The target is the T6SS immunity protein Tdi1 C-terminal domain-containing protein from Sphingomonadaceae.

Target sequence: MNRVMNALRGDWGWTGVDFAEIIAVSRMGHLLLSDTAGTIHYLDPETRELICLGGEEQARQYLADPEVSLVWQAEKLVQAAQERLGPPEAEEVYTLTPDALLAGDYDVENLTVMPLAELISFAGQVAWQTRNMADNTPIKLKSND

Starting minibinder sequence: GSVAVYLRSRARAKEMARRALRLLPPLPPVNDYADPNGENTDVTVPDKNRLVELAIERLKKKFGLQ

Structure prediction before any mutation:
Amino acid sequence: MNRVMNALRGDWGWTGVDFAEIIAVSRMGHLLLSDTAGTIHYLDPETRELICLGGEEQARQYLADPEVSLVWQAEKLVQAAQERLGPPEAEEVYTLTPDALLAGDYDVENLTVMPLAELISFAGQVAWQTRNMADNTPIKLKSND
Amino acid sequence: GSVAVYLRSRARAKEMARRALRLLPPLPPVNDYADPNGENTDVTVPDKNRLVELAIERLKKKFGLQ
Repeated sequence: MNRVMNALRGDWGWTGVDFAEIIAVSRMGHLLLSDTAGTIHYLDPETRELICLGGEEQARQYLADPEVSLVWQAEKLVQAAQERLGPPEAEEVYTLTPDALLAGDYDVENLTVMPLAELISFAGQVAWQTRNMADNTPIKLKSND
Repeated sequence: GSVAVYLRSRARAKEMARRALRLLPPLPPVNDYADPNGENTDVTVPDKNRLVELAIERLKKKFGLQ
């Protein structure tokens, strides 16, 4: 988990959240996190969002929402990923690459096993660079040569 | 490498996810292709992150088949 904390601090630190602990990790790389004040946050690497939930009761209520629980569990997608890719190694998760925000679809052909730290880092870097962009902005996704 | 895409809305991506996770009919695609020669805002990720190169590769393949 040190590499995931480094990715959070390095690539999500622009949010002003002072990350302290990873509470939970879903099989698709969603994170439940705490900061140094004990506030709980939810990170969705697919939508590239970091959501302040509040205290433990607010976090519990958020995760009890069936729509949130459906996405966290991702049961059918995880089943497809397991069948297609086999079990991930330690500190790896399943993810769609490209994600739906880039691809415009939800295609099992995009399923990948990825180190969680790389997923969190990618999501944070893109979230920073797109933070002020409107929906349907044409972008050029580039690797740094 | 690089690839031009439209940045999709979070609301639409969340609905696509919910439909896929419930095995419901997908939403029709919207603006699947951005003009590679158009005025596109750069979003750059270091190539040491394997995810960015894989995403670019797969997006090129998806759009090159159109």

All structures and binding changes described here are computed predictions, not measurements.

## Design 1

Should I expect S9E + R18K in the binder to boost binding?

No, expect a steep predicted decline from the starting sequence, our template until a design beats it. The binder's loop residue S9 rests against target D135, and R18 in its first helix forms a salt bridge with target E67. The variant cannot be placed reliably, so repulsion between E9 and D135 is only a possible cause.

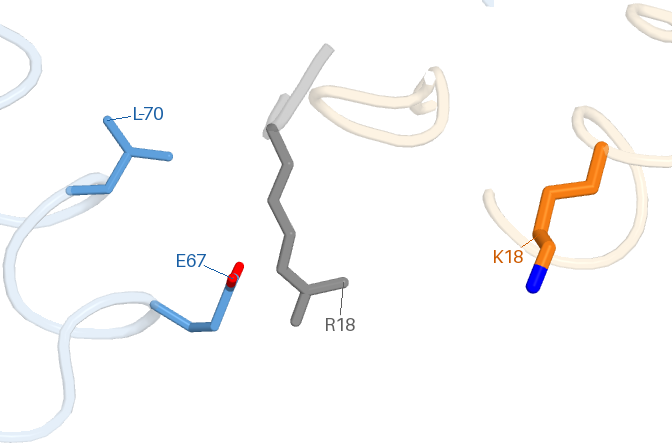
R18K overlaid on the template's pose near target E67 and L70, with the old side chain gray, the new one orange and target residues blue. The close-ups each come from a single predicted structure, whose polar contacts are dashed; only those that persist from model to model count as bonds in the text.

## Design 2

Is the A13T + N40D + V43E variant a stronger or weaker binder than the template?

Much weaker, by prediction. In the template, A13 touches target L101, N40 lies along target P138 to K140, and second-strand V43 meets target V126, Q129 and I139. No dependable pose emerges, but a charge in V43's largely nonpolar surroundings is plausibly costly.

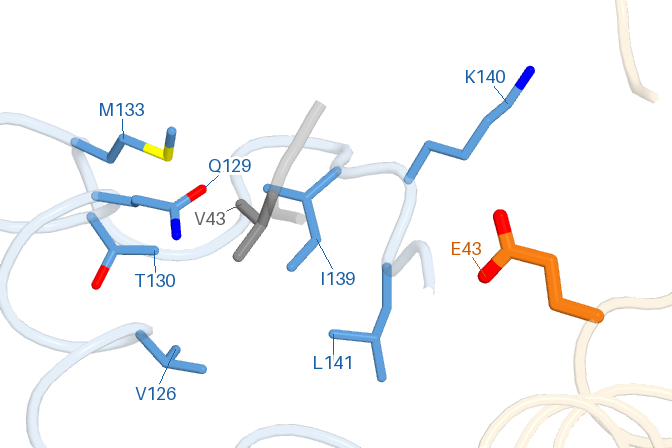
V43E overlaid on the template's pose near target V126, Q129 and I139.

## Design 3

Could you tell me whether R18N + R22K + I56E weakens binding?

Yes, it is predicted to weaken it greatly. K22 preserves the salt bridge to target E67, while N18 trades its bridge for a hydrogen bond. In the second helix, E56 loses isoleucine's packing against target L141 and K142, perhaps because a carboxylate suits that surface poorly.

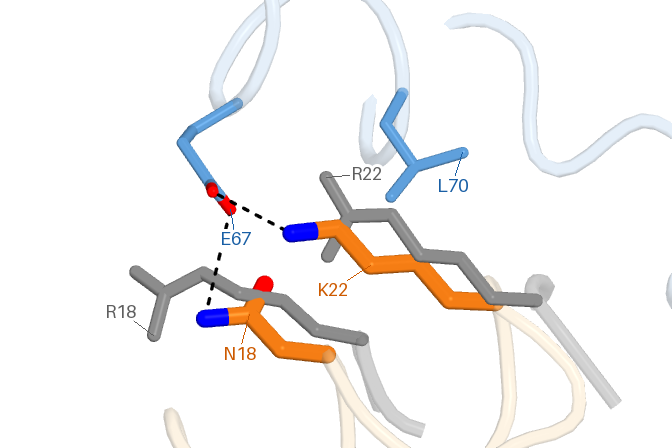
R22K and R18N beside target E67 and L70.

## Design 4

Does the binder fare worse than the template after N40K + R50N + L51T?

No, it is predicted to bind far better, and becomes the template. Loop residue K40 keeps asparagine's contacts with target P138, I139 and K140. In the second helix, N50 loses a backbone hydrogen bond to target E118, and the smaller T51 retains target M114 but leaves T97, L119 and F122. These local changes do not explain the gain, though binder R8 adds hydrogen bonds to the target backbone at A100 and G104.

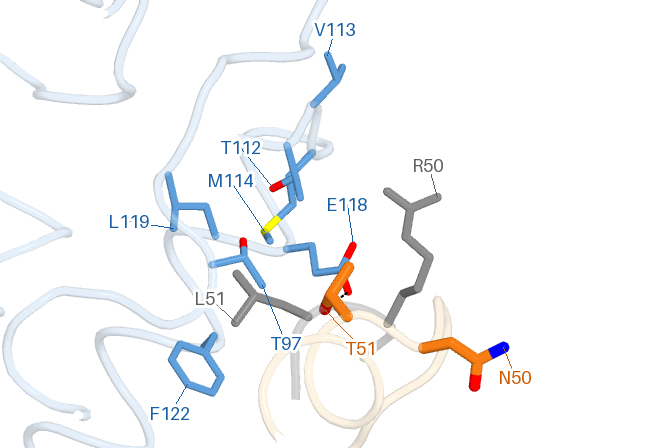
L51T and R50N near target T97, M114, E118, L119 and F122.

## Design 5

Does binding survive P46E + D47L + K48R intact?

No, modelled binding weakens sharply. Position 46 moves from target Q125 to Q129, K142 and N144. L47 settles against target F122, V126 and L141, and R48 pairs with target D11. With V45 taking over contacts typical of V43, the second strand appears to slip by two residues, possibly to bury the new leucine.

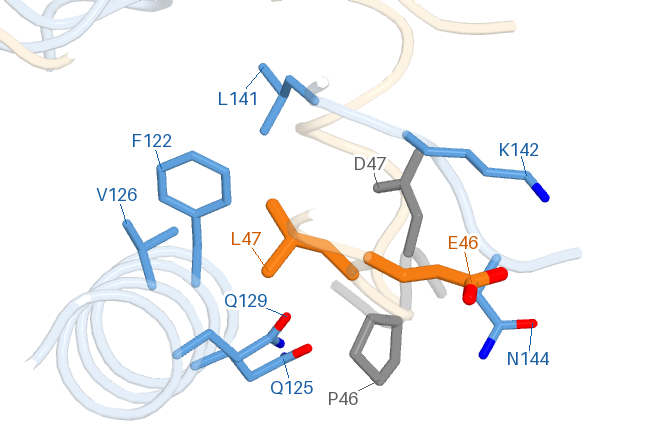
D47L and P46E near target F122, Q129, K142 and N144, with the old binder overlaid on the new pose.

## Design 6

Should I expect a boost from R8M + V52Y?

No, a large decline is predicted. In the loop, M8 keeps its backbone pairing with target L101 but cannot reproduce arginine's salt bridge to D105 or hydrogen bonds to A100 and G104. The bulkier Y52 still meets target F122, but exchanges L141 and S143 for M114. Either swap could be responsible.

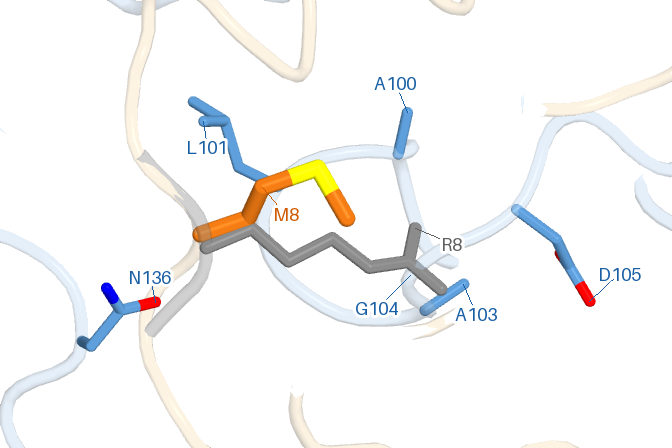
R8M beside target A100, L101, G104 and D105.

## Design 7

Is R10Q + L21M + V43Y stronger or weaker than the template?

Far weaker, the prediction says. Template R10 hydrogen-bonds to the target backbone at T47 and R48, L21 nestles among target L70, V71, A74 and L77, and V43 pairs with the target's strand. Tyrosine may be too large there, but without a trustworthy pose the cause stays open.

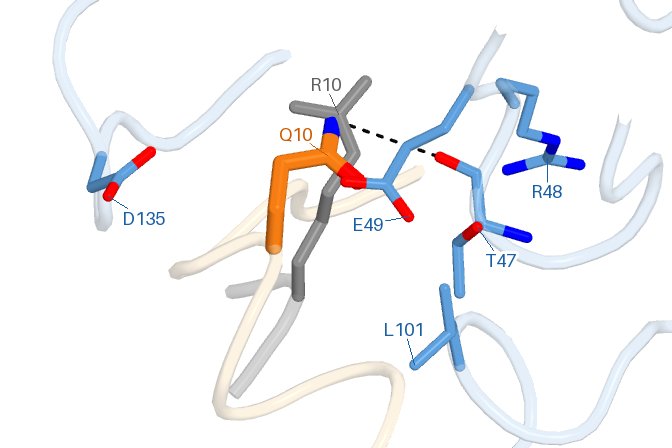
R10Q near target T47, R48, E49 and L101.

## Design 8

I was wondering, does S9N + K40W + A55L make a weaker binder?

Yes, a much weaker one is predicted. N9 adds a hydrogen bond to target D135, while W40 loses touch with target K140. In the second helix, A55 meets only target P98, whereas leucine also reaches T97, L102 and F122. Those added contacts may reflect crowding, and binder R8 loses its bonds to target A100 and G104.

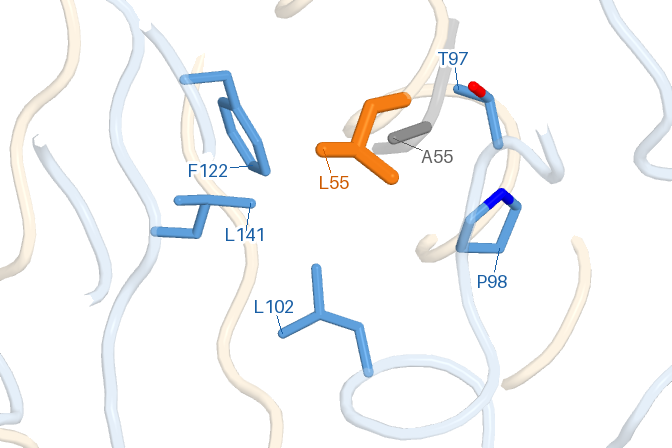
A55L among target T97, P98, L102 and F122.

## Design 9

Is binding worse after V5Y + V43W + P46T?

Yes, far worse by prediction. Template V5 and V43, one on each strand, both lean on target I139, while P46 touches target Q125. The variant has no reliable placement; large aromatic rings may not fit where the valines flank the target's strand.

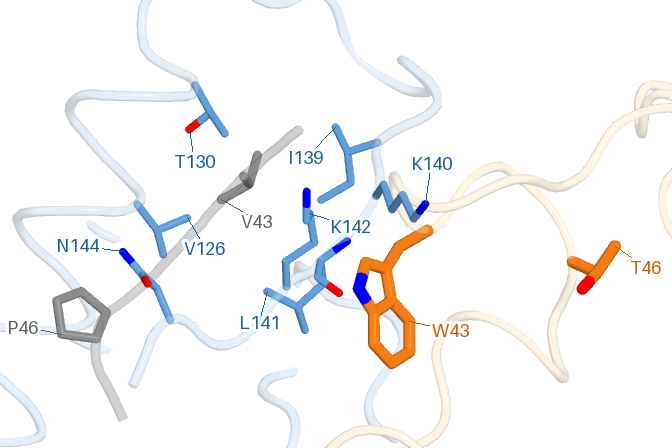
V43W and P46T overlaid on the template's pose near target V126, I139, K142 and N144.

## Design 10

Does binding hold up under R10K + N50R + T51L?

Yes, and it is predicted to improve, making this the template. The restored R50 forms a salt bridge with target E118, and L51 again reaches target T97, L119 and F122 alongside M114. K10 stays against target E49 and L101 but gives up arginine's hydrogen bonds. Refilling the hydrophobic patch plausibly helps, though no swap is tested alone.

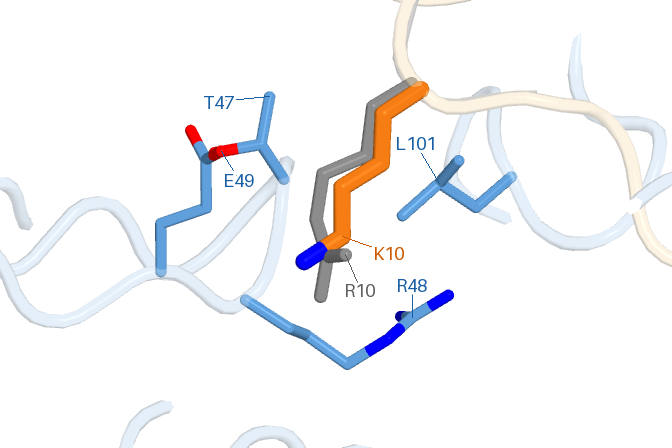
R10K beside target T47, R48, E49 and L101.

## Design 11

Should I expect A4I + D42E + L54P to strengthen binding?

No, expect lower predicted affinity. I4 makes firmer contact with target K140, and E42 preserves the salt bridge to target K142. P54, however, loses most of leucine's packing against target T97 and T112. Lacking a backbone amide hydrogen, proline may also distort the second helix.

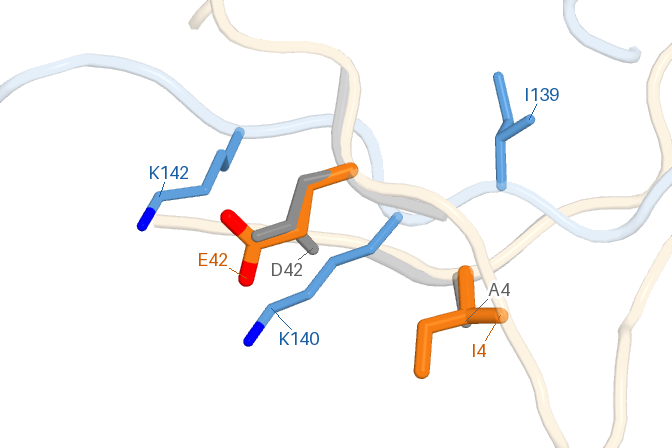
D42E and A4I beside target I139, K140 and K142.

## Design 12

Is the L7S + T44W + V52L variant stronger or weaker than the template?

Much weaker, as modelled. W44 and L52 keep their predecessors' partners. On the first strand, S7 retains its backbone pairing and touches target I139, but loses target T130 and M133. Serine is probably too small and polar to replace leucine there, although the bulkier swaps may contribute.

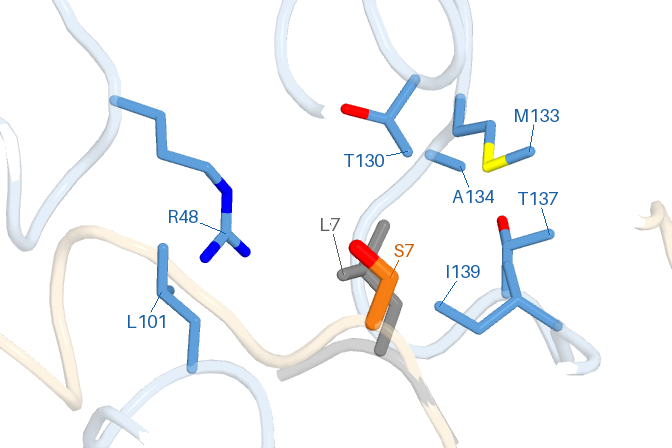
L7S near target T130, M133, T137 and I139.

## Design 13

Might you tell me whether L23V + L54P + I56V weakens the binder?

Yes, weaker binding is predicted. Loop residue V23 still touches target K76, but P54 again loses target T112, and the shorter V56 keeps target L141 while leaving K142 and S143. A second decline with L54P casts suspicion on proline without isolating it.

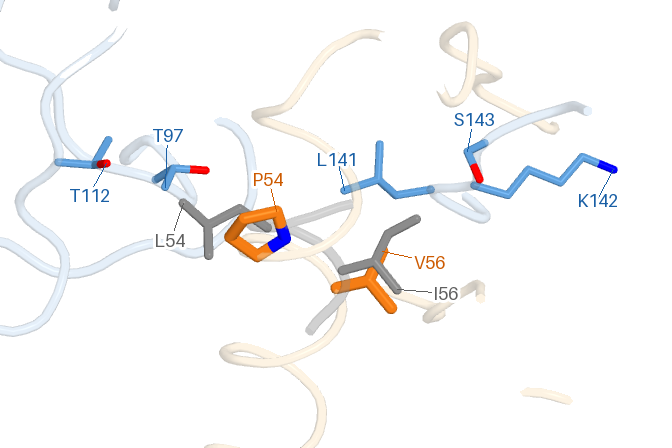
I56V and L54P near target T97, T112 and L141 to S143.

## Design 14

Is this a worse binder after R22H + V43Q?

Yes, it is expected to bind worse. H22 stays against target L70 but loses the salt bridge to E67. Q43 only grazes the target, giving up valine's packing and its backbone bonds to K140 and K142. The site seems to prefer a compact, nonpolar, strand-forming residue.

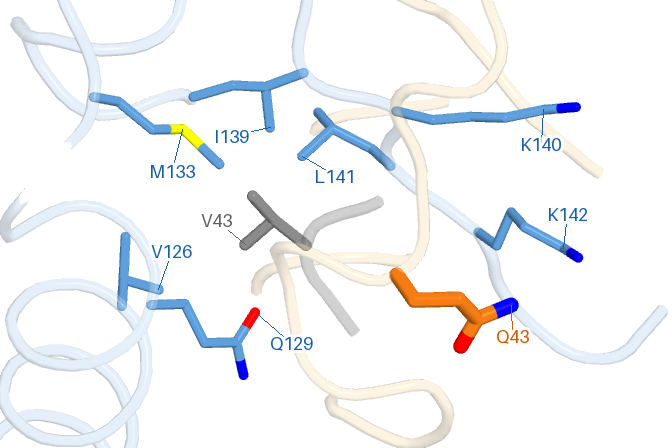
V43Q near target V126, Q129 and I139 to K142.

## Design 15

Does binding come through K10N + A55W + K62W intact?

No, predicted binding falls steeply. N10 largely withdraws from target E49 and L101, and W62 trades a salt bridge with target D105 for contact with P98. W55 spreads across target T97 to D99, L102 and F122, again suggesting too much bulk where alanine lets the helix sit close.

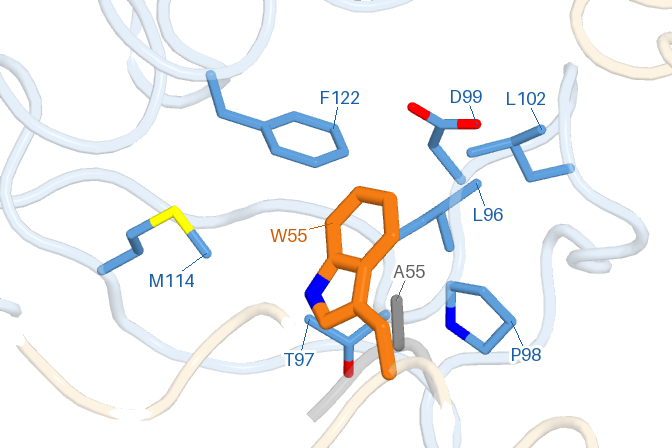
A55W among target T97, P98, D99, L102 and F122.

## Design 16

Should I expect A4D + D47K to boost binding?

Yes, a boost is predicted, and this becomes the template. Where A4 hardly reaches the target, D4 forms a salt bridge with its K140. In the loop, K47 gains packing and backbone pairing with target N144, and removes a negative charge near target D145. Both swaps plausibly improve the charge match, so neither takes sole credit.

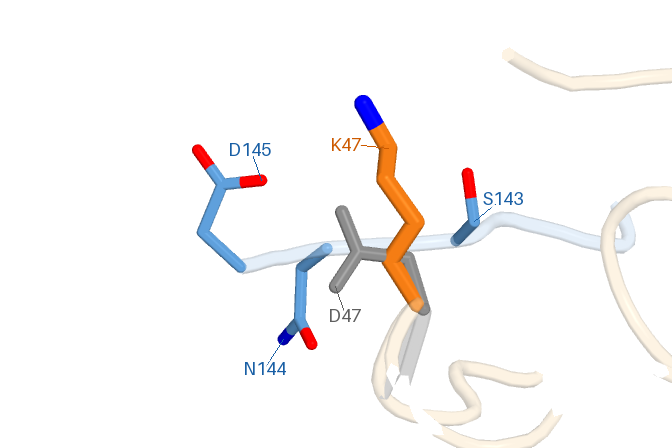
D47K beside target S143, N144 and D145.

## Design 17

Is R8T + L51I + L59G a stronger or weaker binder than the template?

Far weaker, by prediction. The short T8 loses the salt bridge to target D105 and the hydrogen bond to G104. I51 loses target T97, while G59 abandons target P98 and A103 and may loosen the second helix. The losses could well add up.

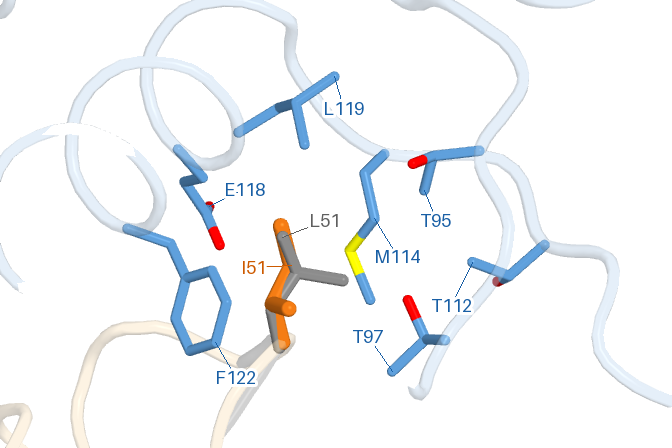
L51I among target T97, M114, L119 and F122.

## Design 18

Could you say whether L21E + L51M makes a weaker binder?

Yes, the computed binding is much weaker. M51 keeps leucine's partners. In the first helix, E21 leaves target V71 and hydrogen-bonds to the target backbone at E75 to L77. Those bonds may not repay the cost of placing a charge on a hydrophobic patch.

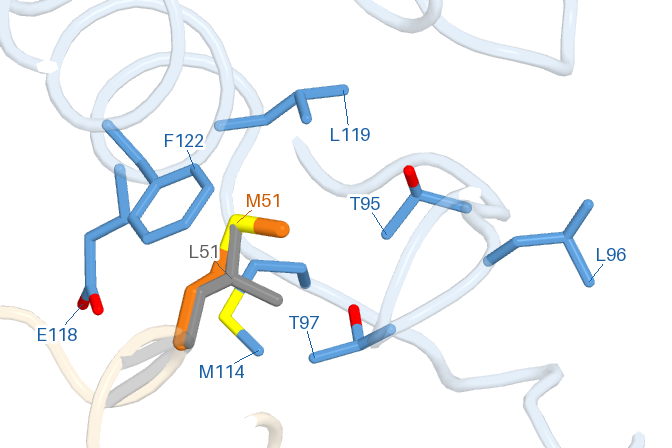
L51M among target T97, M114, L119 and F122.

## What the predictions favor

Design 16 ranks best overall. It carries A4D + R10K + N40K + D47K relative to the start and is predicted to bind far better, with a confidently modelled interface.

Final sequence: GSVDVYLRSKARAKEMARRALRLLPPLPPVNDYADPNGEKTDVTVPKKNRLVELAIERLKKKFGLQ

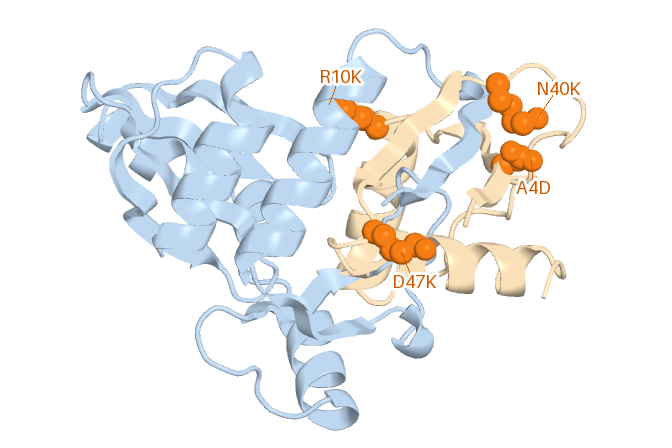
The final complex, with the target pale blue, the binder pale orange and side chains that differ from the start as orange spheres.

The predictions favor two binder strands pairing with the target's N136 to N144 stretch, with compact valines at 5 and 43 and leucine at 7. On the helices, they favor hydrophobic L21 against target L70 and V71, L51 against target M114, L119 and F122, and L54, I56 and L59 around a small A55.

Favored charges mostly complement the target: binder D4 faces its K140, R8 and K62 its D105, R22 its E67, and R50 its E118. Lysines at binder positions 40 and 47 also accompany gains.

Because swaps always come in groups, individual preferences remain inferences. Still, the predictions argue against bulky or polar residues at 43, large ones at 55, acids at 21 or 56, proline or glycine in the second helix, and giving up arginine at 8.